Side-chain swaps in a minibinder against an actinomycete transcription initiation protein

The surface covered by the binder, on a transcription initiation protein from Actinomycetes, was mostly helical and rich in charged side chains. Every structure and binding outcome described here came from computational prediction, and none from experiment.

Target sequence: MRYMLLICVDDAVEVAPEERSAEPWVEEMQRRGVRRDGSRLRPGSDATTVRLQAGEVVLSDGPFAETKEQIAGYDVIECEDLDEAIEVASKHPVAKFGAIEVRPFWEE

Starting 80-residue minibinder: MSLEEIRRTEEFREFREKIERRARKRDLSEEEIARALEFLDTGGAGKEEVAEEFRRLGEDAAHFYLYLSISFARFLARFQ

The predicted pose of the binder on its target:
């Protein structure tokens, strides 16, 4: 089953580069065969939100929601169940100082 | 519901079978599987000692223990 990991951080929280490096985690999860895709994303301040309202394109600068922790990256993992997805997420360095949202894909 | 009562349920038997099936799919040895099932049968007793034991057995066993501990905690939460 596939899960999206939304890697969320508060940019105001200062973290040493070594503590926030995901490279060891990426290498481990690729070796385990669970990580399928992933990337860092630019900050929410670089986002543009798009809606269509009454046939008109409506643009807003920034993310669709203002939150203390913002999406800074994602990973797509494939594993057996939610418990494994939680185990995989719990080993990610951001779990210590930010948050990781585990969201299952539709598989139908 | 107490741990003793939970361990007598059909839900616990099904959960225990799931854990065994997952352990076999990850190619854990019969000894490692027996140890994982024993952890469940004690209600998760000796968590730190068991974690260290699986860590000494190797990387795959250590990964399985973390999965096992998460899975059991979530299973037990169903009875609160």
């Amino acid at each position: 089953m596939r899960y999206m990991l939304l890697i969320c951080v508060d940019d105001a929280v200062e973290v040493a580069p070594e503590e926030r490096s995901a490279e060891p985690w990426v290498e481990e999860m690729q070796r385990r065969g669970v990580r399928r895709d992933g990337s860092r994303l630019r900050p929410g301040s670089d986002a543009t939100t798009v809606r269509l309202q009454a046939g008109e394109v409506v643009l807003s600068d920034g993310p669709f929601a203002e939150t203390k922790e913002q999406i800074a990256g994602y990973d797509v993992i494939e594993c057996e169940d939610l418990d494994e997805a939680i185990e995989v997420a719990s080993k990610h360095p951001v779990a210590k100082f930010g948050a990781i949202e585990v969201r299952p894909f539709w598989e139908e | 519901m107490s741990l003793e009562e939970i361990r007598r349920t059909e839900e616990f038997r099904e959960f225990r079978e799931k854990i065994e099936r997952r352990a076999r799919k990850r190619d854990l040895s019969e000894e490692e599987i027996a140890r994982a099932l024993e952890f469940l049968d004690t209600g998760g007793a000796g968590k730190e000692e068991v974690a260290e034991e699986f860590r000494r057995l190797g990387e795959d066993a250590a990964h399985f223990y973390l999965y096992l501990s998460i899975s059991f905690a979530r299973f037990l939460a169903r009875f609160q």

On the target, acidic Glu80, Asp81, Asp83, Glu84 and Glu87 lay beside hydrophobic Ile86, with basic Arg32 and Lys91 nearby. The binder's second helix initially met the acidic patch through Lys18, Arg22, Lys25 and Arg26, while its fifth helix presented His63, Leu66, Tyr67, Ile70, Ser71 and Arg74. Each mutant was made from, and compared with, the best design so far, termed the template.

1. With Ser2 to Glu, the template was matched as a predicted binder and was retained. Neither side chain at this loop position made lasting contact with the target.

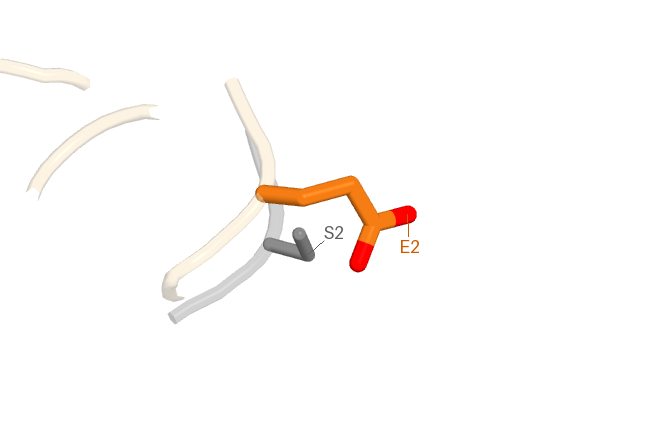
Ser2 to Glu, with the old side chain gray and the new one orange; target residues, blue in close-ups, are too distant to appear. Here and below, any dashes link polar atoms that lie close in one sampled model; only those that persist from model to model count as bonds in the text.

2. The predicted affinity of the Ile70 to Arg mutant came out behind the template's. Isoleucine had rested against target Ile86 and Glu87, and the mutant could not be placed reliably. Exchanging a compact hydrophobic group for a long, charged one may have disturbed that fit in this template.

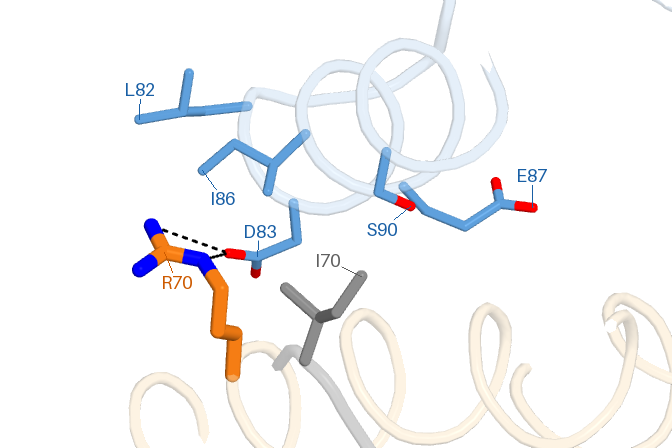
Ile70 to Arg, with target Leu82, Asp83, Ile86, Glu87 and Ser90.

3. Introducing Arg74 to His lowered the computed affinity. Arginine had touched target Leu82 and Ile86 and formed a salt bridge with target Asp83. The shorter, mostly neutral histidine probably could not replace these contacts in the starting arrangement, although its own placement was uncertain.

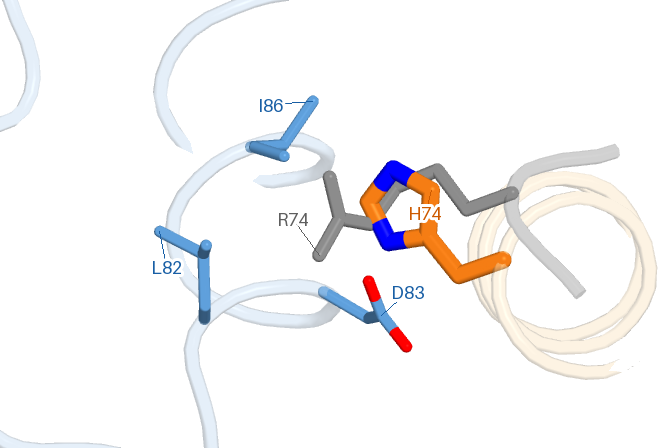
Arg74 to His, with target Leu82, Asp83 and Ile86.

4. For the mutant combining Leu66 to Ala, Ile70 to Tyr and Arg74 to Tyr, predicted affinity fell sharply. Leu66 had lain against target Glu87 and Lys91, so all three swaps altered contacting residues of the fifth helix. No dependable pose emerged; lost packing, lost charge or aromatic bulk could each have contributed.

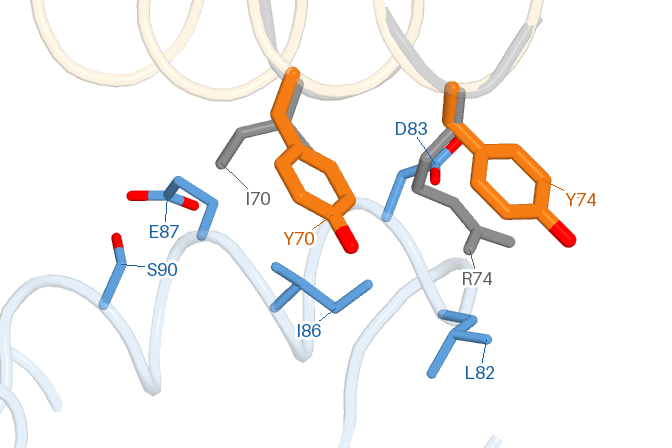
Ile70 to Tyr and Arg74 to Tyr, overlaid on the template's pose near target Asp83, Ile86 and Glu87.

5. The binder with Glu14 to Ala, Arg22 to Ala and Ile70 to Arg was predicted to outbind the template, and replaced it. Position 14 made no steady contact either way. Ala22 gave up salt bridges to target Glu80 and Asp81, while Arg70 paired with target Asp83. The pose shifted: binder Lys18 moved from target Asp83 to Glu80, binder Lys25 lost its bridge to that glutamate, and binder Arg26 gained one to target Glu87. Since Arg70 alone had been unfavorable, its effect appeared to depend on the accompanying swaps.

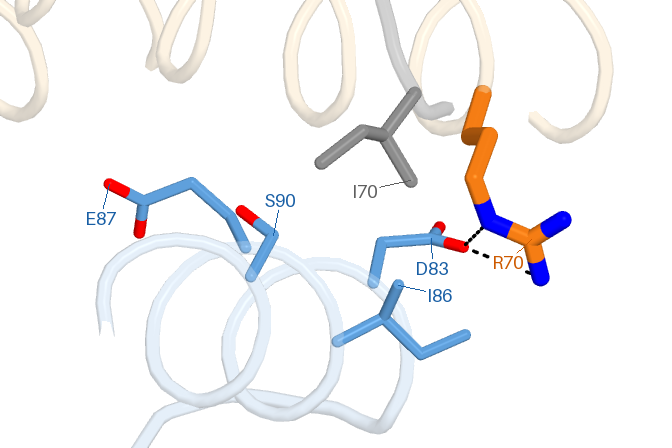
Ile70 to Arg, with target Asp83, Ile86, Glu87 and Ser90.

6. Arg74 to His, applied to this template, made the modelled binder stick more tightly and was carried forward. A hydrogen bond to target Asp83 replaced the salt bridge, and binder Lys25 gained a hydrogen bond to the backbone of target Arg32. The same swap had hurt in mutant 3; with Arg70 now answering the aspartate's charge, a smaller polar neighbor may have fitted better.

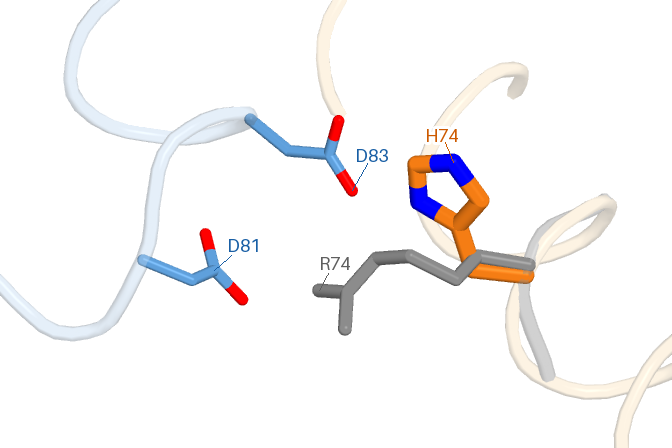
Arg74 to His, with target Asp81 and Asp83.

7. Against Lys25 to Arg, Arg26 to Ala and Leu66 to Ile, the template remained by far the better predicted binder. Arg25 bridged to target Glu84 but lacked the backbone hydrogen bond, Ala26 forfeited bridges to target Glu84 and Glu87, and Ile66 only grazed the surface. Binder Lys18 also lost its salt bridge. The one new ion pair apparently could not repay these losses.

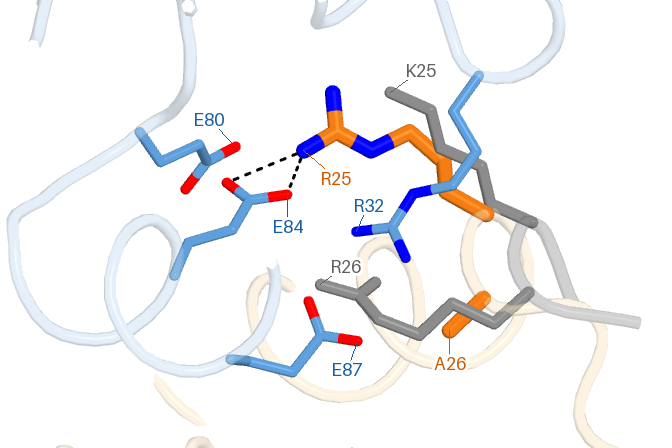
Lys25 to Arg and Arg26 to Ala, with target Arg32, Glu80, Glu84 and Glu87.

8. With Asp27 to Glu, Glu32 to Thr and Ala62 to Ser in the binder, computed affinity came out ahead, and this mutant became the template. Asp27, in a loop, had brushed target Arg31, but none of the new residues held a steady contact. The contacts did not explain the gain.

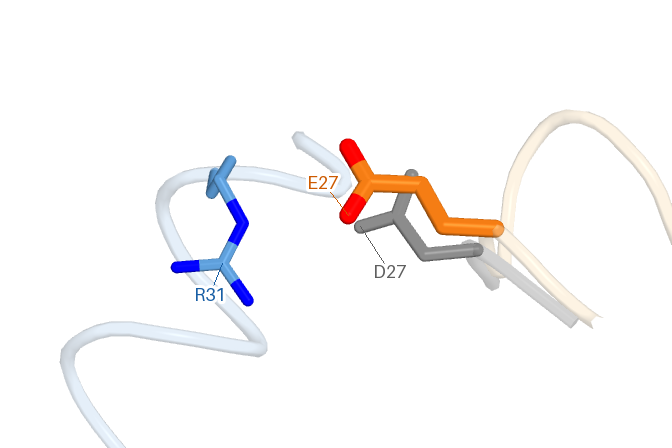
Asp27 to Glu, with target Arg31.

9. Introducing Arg78 to Ser kept predicted affinity about the same, and the template stood. Neither residue, near the end of the fifth helix, engaged the target.

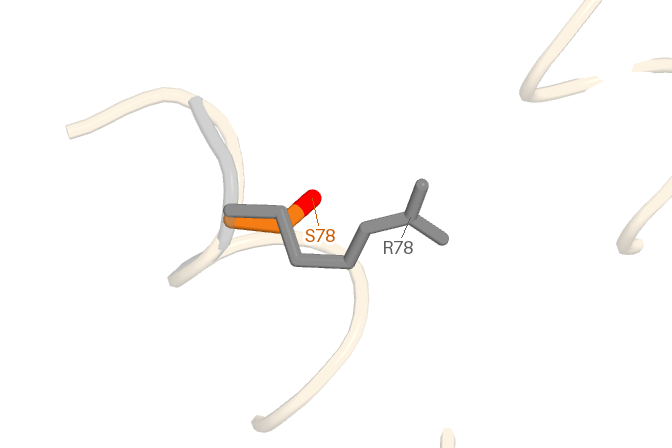
Arg78 to Ser, with no target residue near enough to draw.

10. For the Leu3 to Phe mutant, expected affinity stayed roughly level. This first-helix position lay outside the interface before and after, and the swap was not kept.

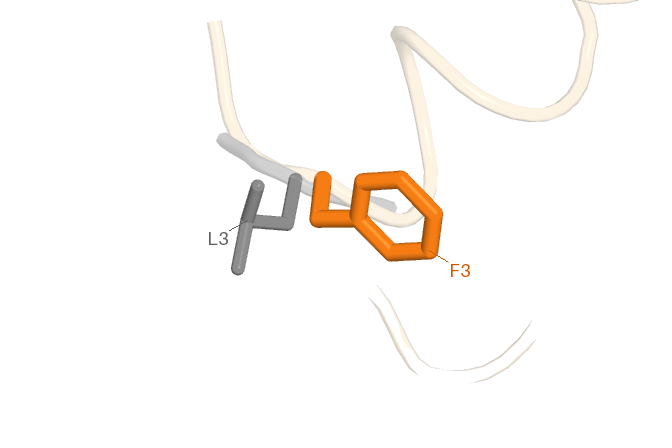
Leu3 to Phe, with no target residue in range.

11. The binder with Glu59 to Leu, Tyr67 to Phe and Arg70 to Ala greatly underperformed the template in the prediction, and its pose was unresolved. Glu59 had skimmed target Lys96, Tyr67 had covered target Asp83, Glu84 and Glu87, and Arg70 had paired with that aspartate. Losing the salt bridge was a plausible cost, but could not be separated from the other changes.

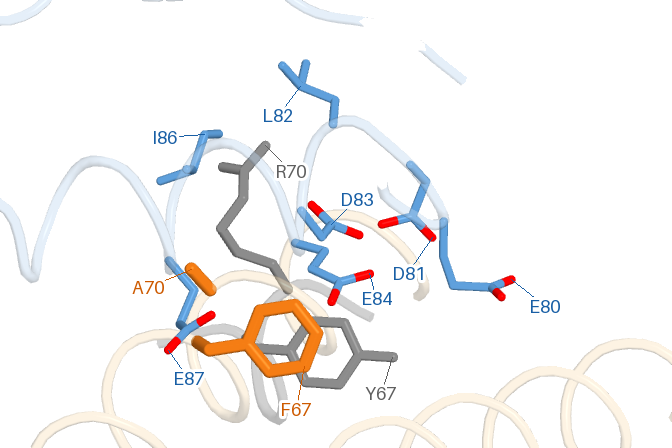
Tyr67 to Phe and Arg70 to Ala, near target Asp83, Glu84, Ile86 and Glu87.

12. Ile19 to Phe made the binder hold the target more tightly in the prediction, and entered the template. Neither residue at this second-helix position touched the target steadily, and binder Lys18 ceased to lean on target Glu80. The ring may have improved packing within the binder, but the contacts offered no explanation.

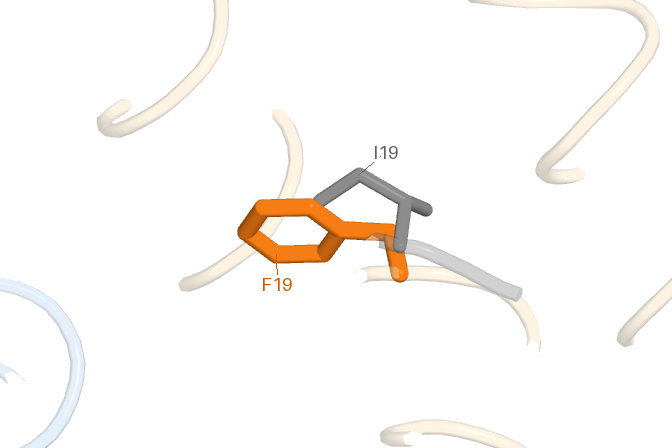
Ile19 to Phe, with no target residue close enough to show.

13. With Leu66 to Ile alone, the template was about matched in computed binding and stayed in place. Leucine had packed against target Ile86; isoleucine only brushed target Ile86 and Ser90. Binder Arg70 and Lys18 gained packing on target Ile86 and Glu80, respectively, perhaps in compensation. This tolerance suggested that the loss in mutant 7 arose mainly at position 25, position 26 or both.

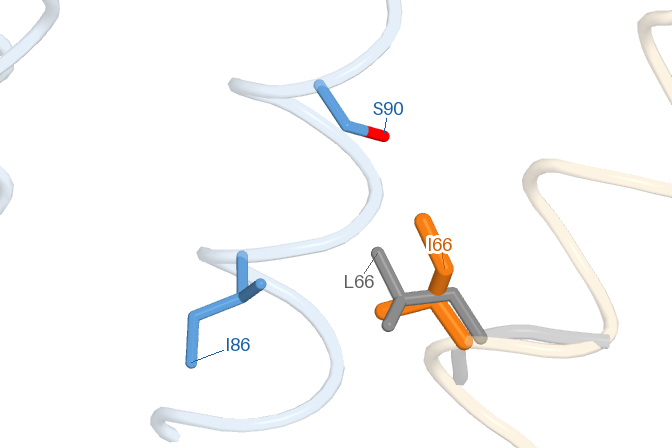
Leu66 to Ile, with target Ile86 and Ser90.

14. The predicted affinity of the Glu59 to Lys mutant came out far behind, without a trustworthy pose. Glutamate had made only glancing contact with target Lys96, too little to explain so large a loss. Its negative charge may have suited this basic edge of the site at longer range.

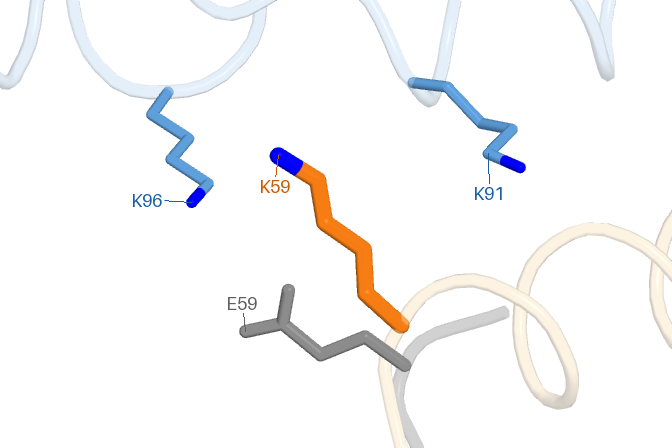
Glu59 to Lys, overlaid on the template's pose near target Lys91 and Lys96.

15. Introducing Ala22 to Gly, His63 to Phe and Ala73 to Lys greatly lowered modelled affinity and left the pose uncertain. Only His63 had engaged the target, lying against its Ser90 and Lys91 and hydrogen bonding to the serine. Phenylalanine could not supply that bond, though glycine might also have destabilized the second helix.

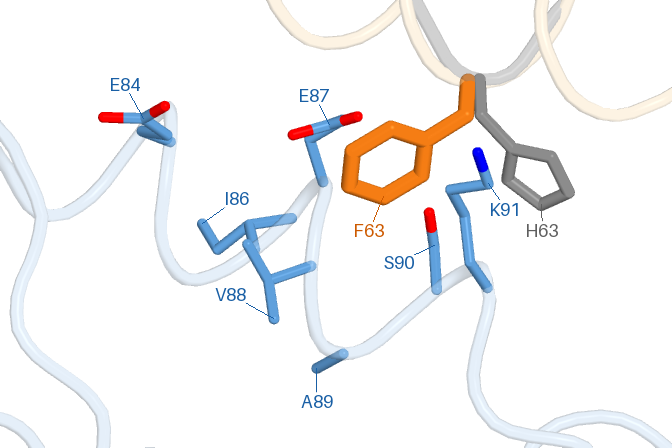
His63 to Phe, overlaid on the template's pose near target Glu87, Ser90 and Lys91.

16. For the Glu59 to Gly mutant, computed affinity fell steeply, and no reliable placement was found. Glycine added no positive charge, so repulsion from target Lys96 could not explain both single swaps here. Loss of the carboxylate was their common feature, and glycine may additionally have loosened the fifth helix.

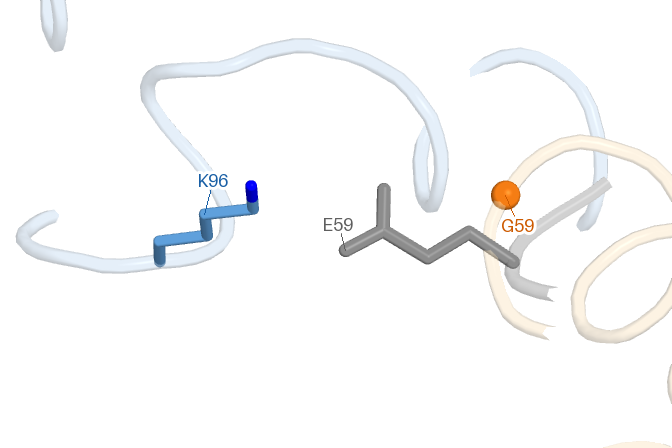
Glu59 to Gly, overlaid on the template's pose near target Lys96.

17. The binder with Lys25 to Glu was predicted to underperform the template by a wide margin, with no settled pose. Lysine had lain along target Arg32 and donated a hydrogen bond to its backbone. A glutamate side chain could not donate that bond and may have been repelled by the acidic patch.

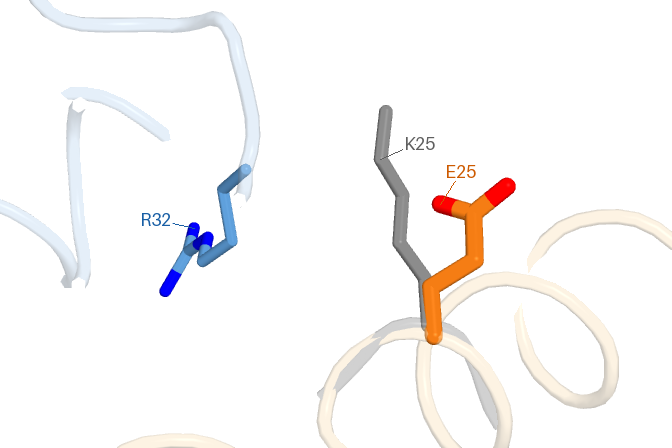
Lys25 to Glu, overlaid on the template's pose near target Arg32.

18. Together, Lys25 to Gln, Asp60 to Glu and Tyr67 to Asn made the modelled binder stick far less tightly. The swaps altered the backbone-bonding lysine, an aspartate bridged to target Lys91, and the ring covering the acidic patch. The new contacts could not be established, nor the loss assigned to one swap.

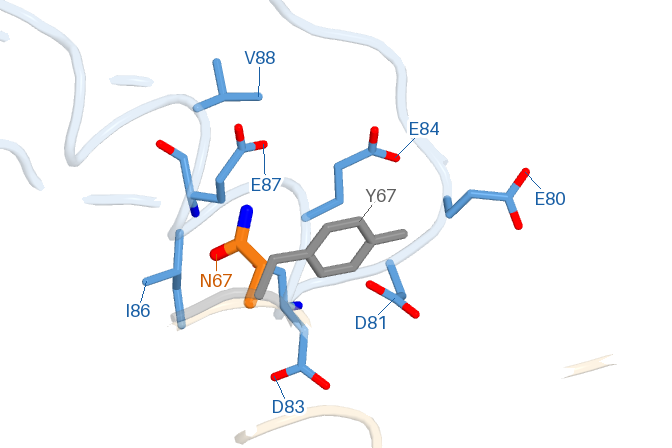
Tyr67 to Asn, overlaid on the template's pose near target Asp83, Glu84 and Glu87.

19. Against Ala45 to Glu, His63 to Leu and Ala73 to Arg, the template was much the better predicted binder. Neither alanine had held a target contact, and the mutant's pose was doubtful. Leucine could not hydrogen bond to target Ser90, but this mutant and mutant 15 both also placed a positive charge at position 73, leaving the cause ambiguous.

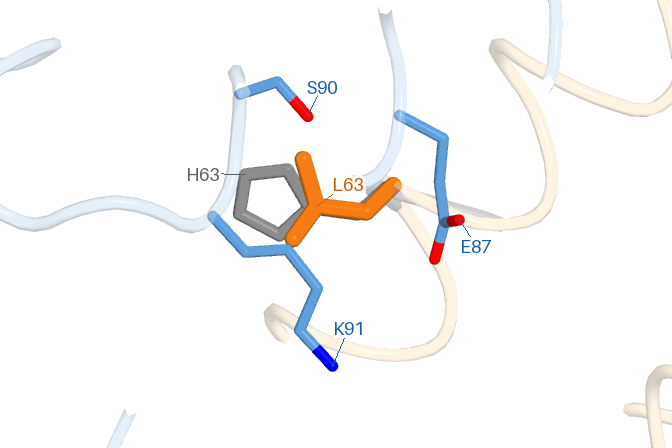
His63 to Leu, overlaid on the template's pose near target Glu87, Ser90 and Lys91.

The best design overall was mutant 12, which had a confidently modelled interface and was predicted to bind far better than the starting design. It carried Glu14 to Ala, Ile19 to Phe, Arg22 to Ala, Asp27 to Glu, Glu32 to Thr, Ala62 to Ser, Ile70 to Arg and Arg74 to His.

Final sequence: MSLEEIRRTEEFRAFREKFERAARKRELSEETIARALEFLDTGGAGKEEVAEEFRRLGEDASHFYLYLSRSFAHFLARFQ

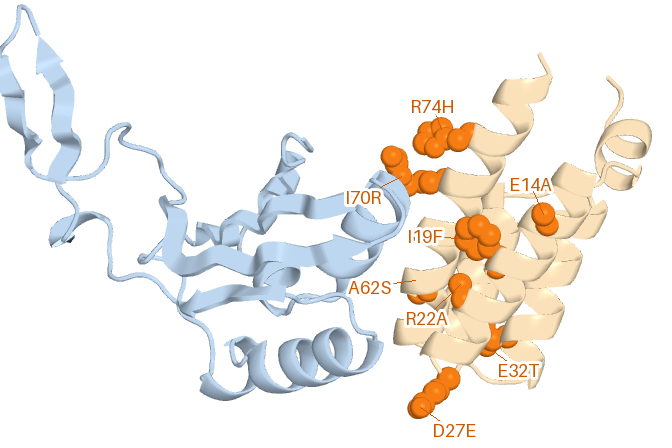
The final complex, with the target pale blue, the binder pale orange and side chains that differ from the start as orange spheres.

The predictions favored a binder that met the target's acidic helix with well-placed positive charge: Arg70 for target Asp83, and Arg26 for target Glu84 and Glu87. Aromatic Tyr67 lay across these acids, and His74 added a hydrogen bond, although it helped only in the shifted pose with Arg70 present. Position 66, beside target Ile86, accepted leucine or isoleucine. At the margins, the favored design offered hydrogen-bonding side chains, Lys25 to the backbone of target Arg32 and His63 to target Ser90, and acidic Asp60 and Glu59 toward target Lys91 and Lys96. Away from the interface, phenylalanine was preferred to isoleucine at position 19.

The predictions most clearly disfavored reversing the charge at binder position 25 or 59, or placing glycine at 59. Combined swaps also argued, less directly, against removing Arg26, His63, Tyr67 or Arg70. Because Arg70 and His74 each hurt the starting design yet belonged to the final one, the predictions favored retesting rejected swaps once the pose had moved.